The starting design is a nanobody set against 5-formyltetrahydrofolate cyclo-ligase from Priestia. All the structures and binding outcomes here come from computation, and none has been measured.

Target sequence: MEEKKVKRNLMKKNLKELSLLERKEMNKEILSRVENTREWKEARTIGITLSLPFEVETRDIIEKAWGEGKRVAVPKCFPQTHKMEFYQLSSFTELETVQFGIEEPLITAEKISKEALDVIFVPGVIFAKNGYRVGFGGGYYDRYLQNYRGKKISIAFHIQIADFVPIEPHDIPVSKIITNQEVLICE

Starting nanobody: QVQLVESGGGLVQAGGSLRLSCAASESISSFDYMGWFRQAPGPEREFVATIDWINGITYYRNSVKGRFTISRDNAKNTVYLQMNNMKPEDTAVYYCAALHVFGLNPEEWKSYWGQGTQVTVSS

Numbering runs sequentially along each chain, not by an antibody scheme. The binder's CDR1 meets the target's helical K12 and K16, CDR2 lies over the target's P53 and F54, and CDR3 reaches toward the target's F136 and Y141. All three loops and part of the framework gather around the target's F100. Every substitution is in the binder, and each mutant is compared with the parent sequence, the best design up to that point.

## Mutant 1: G103L+P106S

Is G103L+P106S predicted to be a stronger binder? No, it is a weaker one. In the parent's CDR3, G103 grazes the target's L52 and F136, and P106 grazes the target's Q99. The mutant cannot be placed reliably. Added bulk or the loss of proline's rigidity could each disturb the loop.

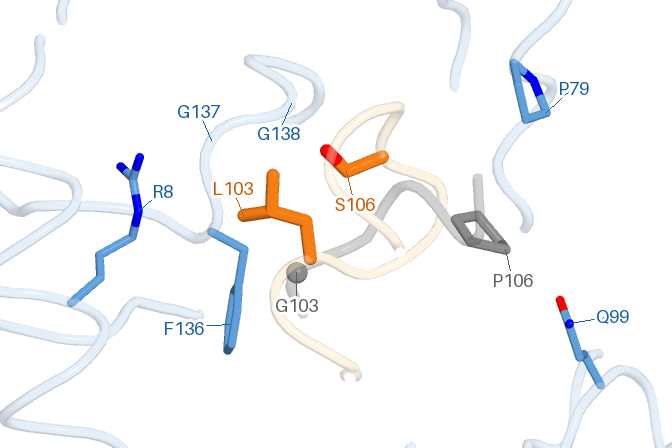
G103L+P106S near the target's R8, P79, Q99 and F136, with old side chains gray, new ones orange and target residues blue. Only one of the repeated predictions is pictured each time, with dashes for its possible hydrogen bonds; only those that persist from model to model count as bonds in the text.

## Mutant 2: D32G

Would ordering D32G give me a better binder? No, the prediction is a worse one. D32, in CDR1, forms salt bridges with the target's K12 and K16. Glycine has no side chain to pair with either lysine, a plausible cost, though no dependable structure confirms it.

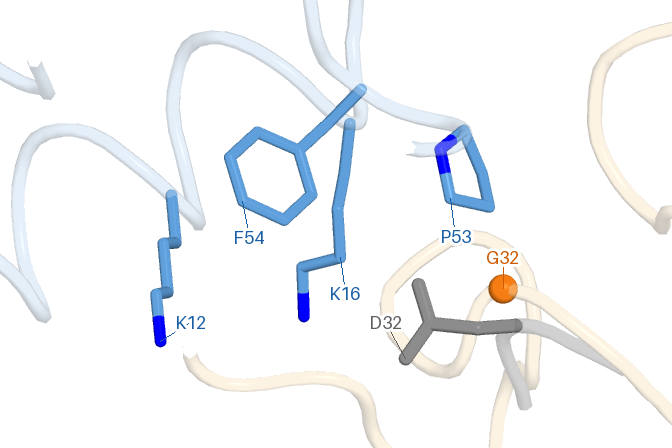
D32G beside the target's K12, K16, P53 and F54.

## Mutant 3: L99N

If L99N were made, would it lose grip on the target? Yes, its predicted grip would loosen. L99, in CDR3, rests against the target's F100. The mutant's placement is uncertain, but a polar amide is probably a poorer partner for that ring than leucine.

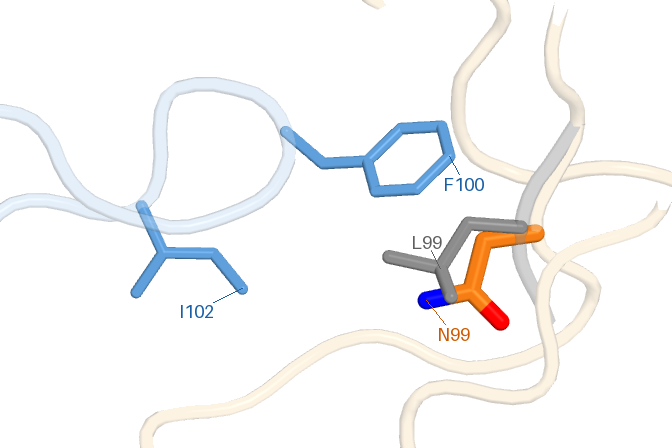
L99N laid onto the parent's pose, with the target's F100 and I102.

## Mutant 4: D32S

Is D32S a stronger binder in the model? No, it is weaker, and its position on the target is unresolved. Serine can form hydrogen bonds but lacks the charge that pairs D32 with the target's K12 and K16. Polarity alone seems an inadequate replacement.

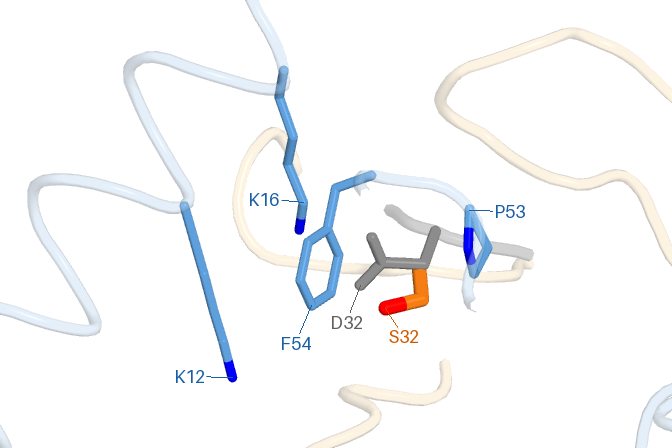
D32S with the target's K12, K16, P53 and F54.

## Mutant 5: S111D

Should I expect a better binder from S111D? No, expect an equivalent one, so the parent stays. S111, late in CDR3, touches the target's F100. Aspartate brings a charge near that ring, but without a trustworthy pose it is unclear how this is tolerated.

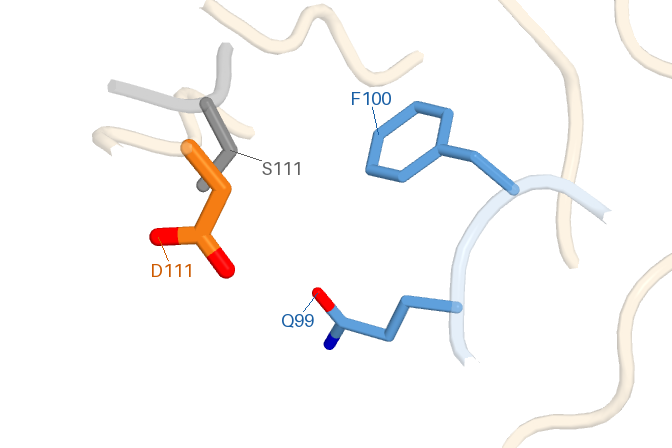
S111D near the target's Q99 and F100.

## Mutant 6: Y33F+G103I

Would Y33F+G103I lose grip on the target? Yes, the computed grip loosens. Y33, in CDR1, lies against the target's P53, F100 and I102. Phenylalanine keeps the ring but drops the hydroxyl, while isoleucine adds a branched side chain to CDR3. No clear binding arrangement emerges, and either change could be responsible.

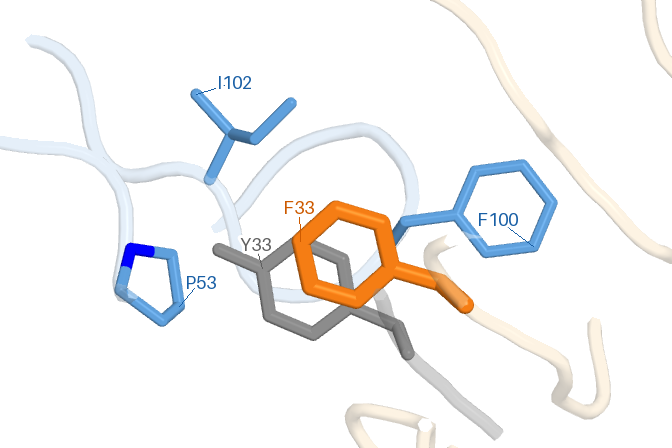
Y33F with the target's P53, F100 and I102.

## Mutant 7: D32W+Y59K

Is D32W+Y59K expected to bind more strongly? No, it is expected to bind more weakly. Tryptophan removes the charge facing the target's K12 and K16. Lysine replaces a CDR2 ring that lies along the target's G101 and E103. It might pair with that glutamate, but the model is too uncertain to show this or separate the effects.

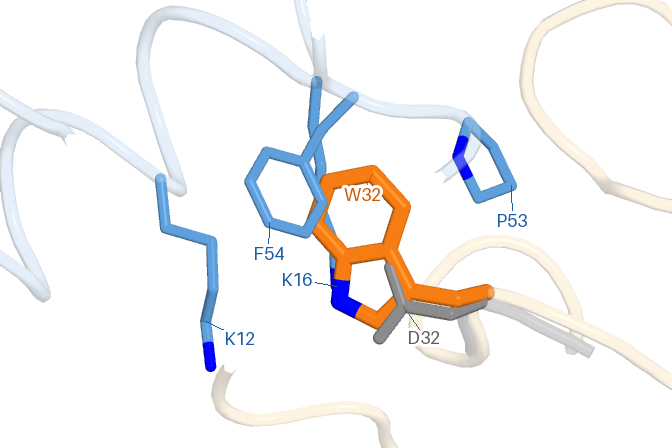
D32W beside the target's K12, K16, P53 and F54.

## Mutant 8: D32L+N55Y

Would ordering D32L+N55Y give me a better binder? No, it is predicted to be equivalent, and the parent is kept. Leucine cannot form D32's salt bridges, and tyrosine replaces a CDR2 asparagine that only brushes the target's L20, R23, P53 and E57. Nonpolar contact from either might offset the lost charge, though no reliable structure supports that guess.

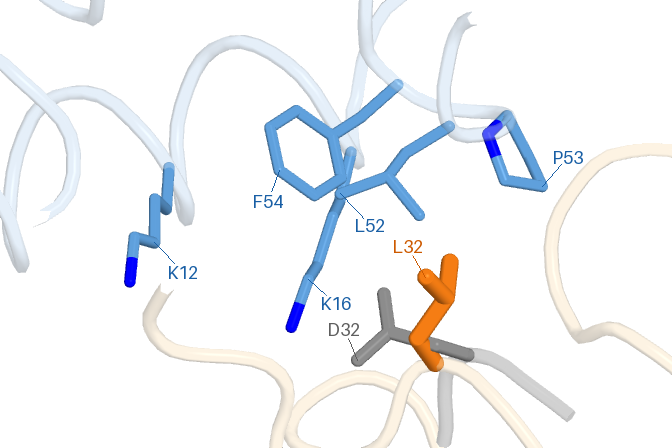
D32L among the target's K12, K16, L52, P53 and F54.

## Mutant 9: W53M+I54V

Would W53M+I54V lose grip on the target? No, its predicted grip tightens, and it becomes the parent sequence. In CDR2, neither residue at position 53 makes lasting contact. I54 touches the target's K16, R23, P53 and F54, whereas V54 keeps only K16 and P53.

Elsewhere, the backbones of the binder's S29 and F31 gain hydrogen bonds to the target's K16, and the binder's W109 reaches the target's L52. A slimmer CDR2 may let CDR1 settle better, but neither substitution can be credited alone.

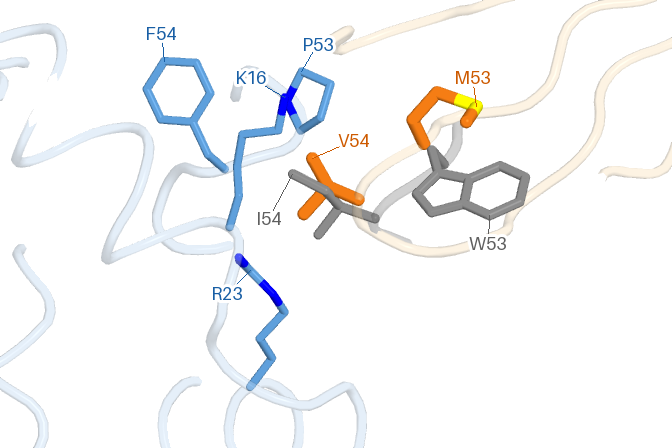
W53M+I54V with the target's K16, R23, P53 and F54.

## Mutant 10: V101E+G103Y

Is V101E+G103Y a stronger binder by prediction? No, it is far weaker, with no settled pose. In CDR3, V101 touches the target's L52 and hydrogen bonds through its backbone to the target's K12. Glutamate puts charge at a nonpolar contact, and tyrosine adds a ring where glycine only skims the target's L52 and F136. Either could be costly.

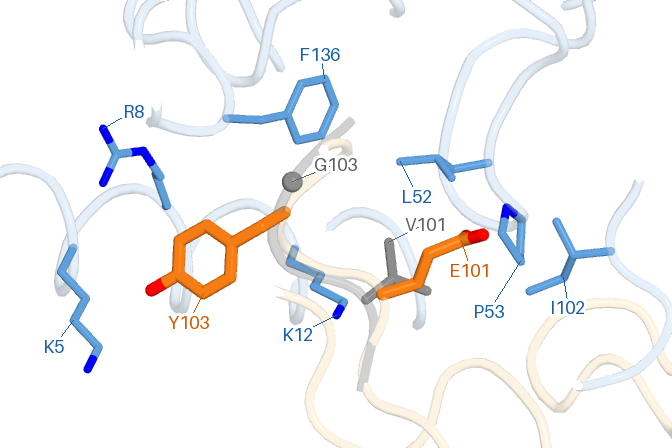
V101E+G103Y laid onto the parent's pose, near the target's R8, K12, L52 and F136.

## Mutant 11: N105G

Would ordering N105G give me a better binder? No, the model makes it equivalent, so the parent stands. N105, in CDR3, leans on the target's P79, while glycine only grazes the target's C77 and Y140. The binder's P106 takes over at P79, which may explain the tie. The binder's D32 also gains the target's F54, while its W109 loses the target's L52.

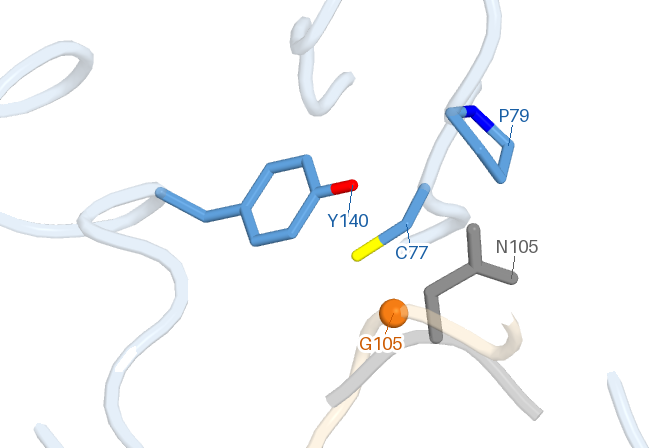
N105G near the target's C77, P79 and Y140.

## Mutant 12: Y59R

If Y59R were made, would it lose grip? No, its grip is expected to tighten, and it is the new parent sequence. In the outgoing parent, Y59 no longer holds a steady contact. Arginine lies against the target's E103, forms a salt bridge with it and hydrogen bonds to the backbone of the target's G101. Its reach and positively charged, hydrogen-donating tip appear well matched to this strand.

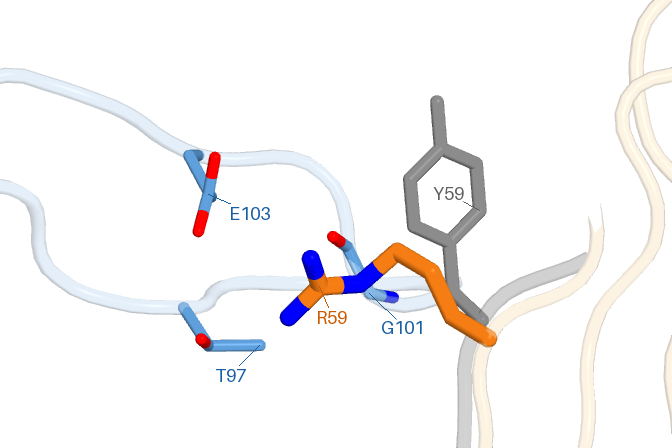
Y59R with the target's T97, G101 and E103.

## Mutant 13: Y33M+V54L

Is Y33M+V54L predicted to be a stronger binder? No, it is much weaker. Methionine keeps Y33's contacts with the target's F100 and I102 but loses P53. Leucine retains the target's R23 and P53 while trading K16 for F54. Hydrogen bonds from the binder's N55 and R59 to the target's backbone also disappear. Losing the ring, enlarging position 54, or both may unseat CDR2.

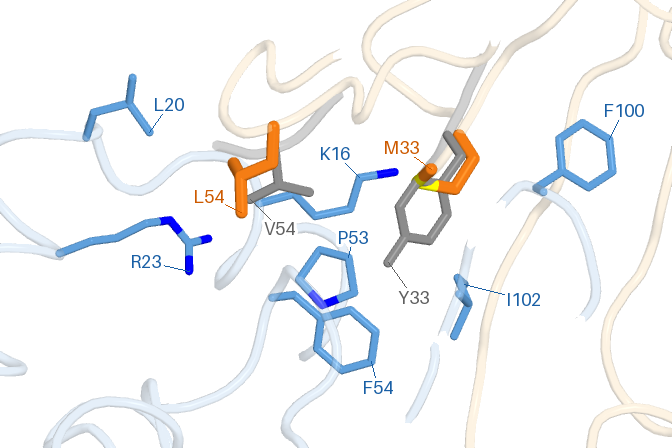
Y33M+V54L among the target's K16, R23, P53, F54, F100 and I102.

## Mutant 14: N55L+N105G

Should I expect a better binder from N55L+N105G? Yes, the prediction is better, and both substitutions join the parent sequence. In this parent, N55 hydrogen bonds to the backbone of the target's P53, and leucine replaces that bond with nonpolar packing on the proline. The binder's V54 and R59 add packing on the target's F54 and G101, respectively.

G105 again hands the target's P79 to the binder's P106, and the binder's W109 leaves the target's L52. Since N105G alone is neutral in an earlier parent, leucine is the likelier source of the gain.

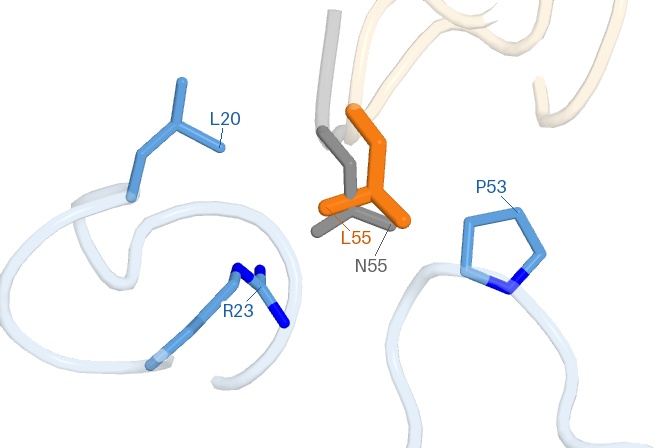
N55L beside the target's L20, R23 and P53.

## Mutant 15: V54I+A98W

Would V54I+A98W lose grip on the target? Yes, the modelled grip loosens. Isoleucine keeps valine's contacts with the target's K16, P53 and F54, and tryptophan, like alanine, hardly reaches the target's F100.

The binder's F102 gains the target's R8, K12 and L15, but V101 loses its hydrogen bond to the target's K12, and L104 leaves the target's F136 and Y141. Tryptophan may be reshaping CDR3, though its effect is not isolated.

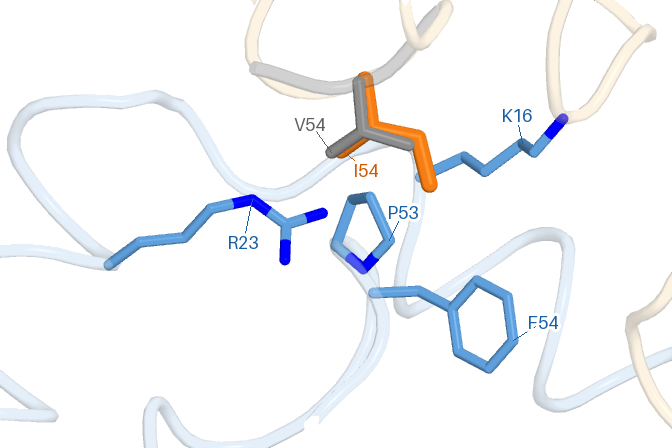
V54I with the target's K16, R23, P53 and F54.

## Mutant 16: G103F

Is G103F a stronger binder in the model? No, it is weaker. Glycine only skims the target's F136, whereas phenylalanine touches the target's R8, K12, F54, V125 and F136. However, the binder's L104 loses the target's F136 and Y141, and its E107 loses a hydrogen bond to the target's Y140. The ring seems to displace useful neighbours, consistent with the decline of every mutant that enlarges this position.

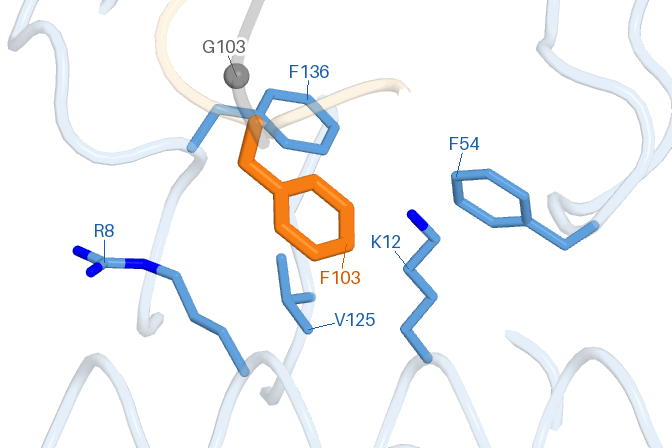
G103F among the target's R8, K12, F54, V125 and F136.

## Mutant 17: A97T+L99K

Would ordering A97T+L99K give me a better binder? No, it is predicted to be far worse. Both CDR3 positions still touch the target's F100, and lysine adds a hydrogen bond to the target's Q99. Yet the binder's Y33 loses F100, and its R59 and V101 lose hydrogen bonds to the target's G101 and K12.

New contacts from the binder's D32 and F102 do not compensate. As with L99N, polarity may disturb the nonpolar cluster, though threonine could also contribute.

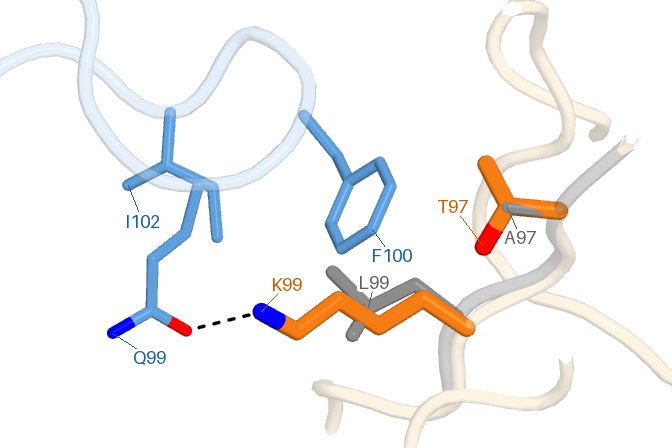
A97T+L99K around the target's Q99, F100 and I102.

## Mutant 18: L55H+G105R

If L55H+G105R were made, would it lose grip? Yes, its computed grip would loosen. Histidine keeps leucine's contact with the target's P53, bonds to its backbone and reaches the target's L20. Arginine presses on the target's Y140, which glycine only grazes.

The binder's V54 and L104 also gain contacts, but T50 and E107 lose hydrogen bonds to the target's F100 backbone and Y140, and R59 stops packing on the target's E103. Those losses may outweigh the gains, and either substitution could cause them.

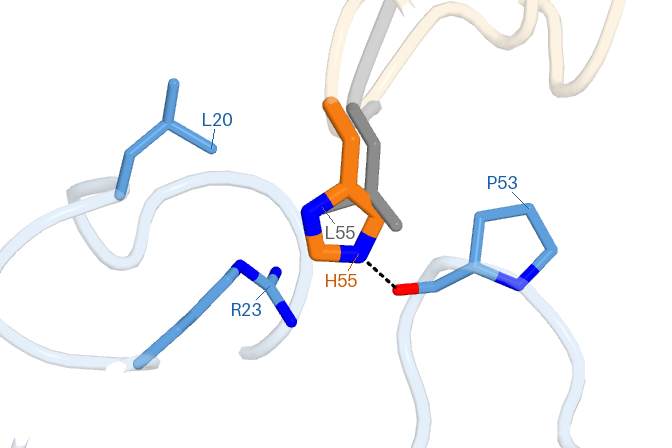
L55H beside the target's L20, R23 and P53.

## What this target wants

The best design is mutant 14, carrying W53M+I54V+N55L+Y59R+N105G. It is predicted to bind far better than the start, with moderate confidence in the interface.

Final nanobody: QVQLVESGGGLVQAGGSLRLSCAASESISSFDYMGWFRQAPGPEREFVATIDMVLGITRYRNSVKGRFTISRDNAKNTVYLQMNNMKPEDTAVYYCAALHVFGLGPEEWKSYWGQGTQVTVSS

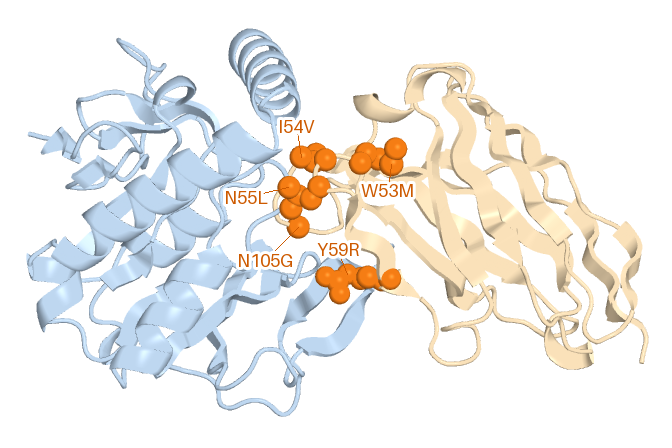
The final complex, with the target pale blue, the binder pale orange and side chains that differ from the start as orange spheres.

The predictions favor a largely nonpolar cradle for the target's F100, built from the binder's Y33, F37, T50, A97 and L99. They favor complementary charges on either side: binder D32 facing the target's K12 and K16, and binder R59 facing the target's E103. CDR1 backbone hydrogen bonds to the target's K16 reinforce this arrangement.

Near the target's P53, the favored binder residues are valine at 54 and leucine at 55, although each is only tested alongside another substitution. In CDR3, the predictions favor glycine at 103, leaving L104 against the target's F136 and Y141 and E107 bonded to the target's Y140.

They discourage polar or charged residues at binder position 99, bulk at 103, and glycine or serine at 32. A side chain that gains contacts can still lower predicted binding when established contacts elsewhere are lost.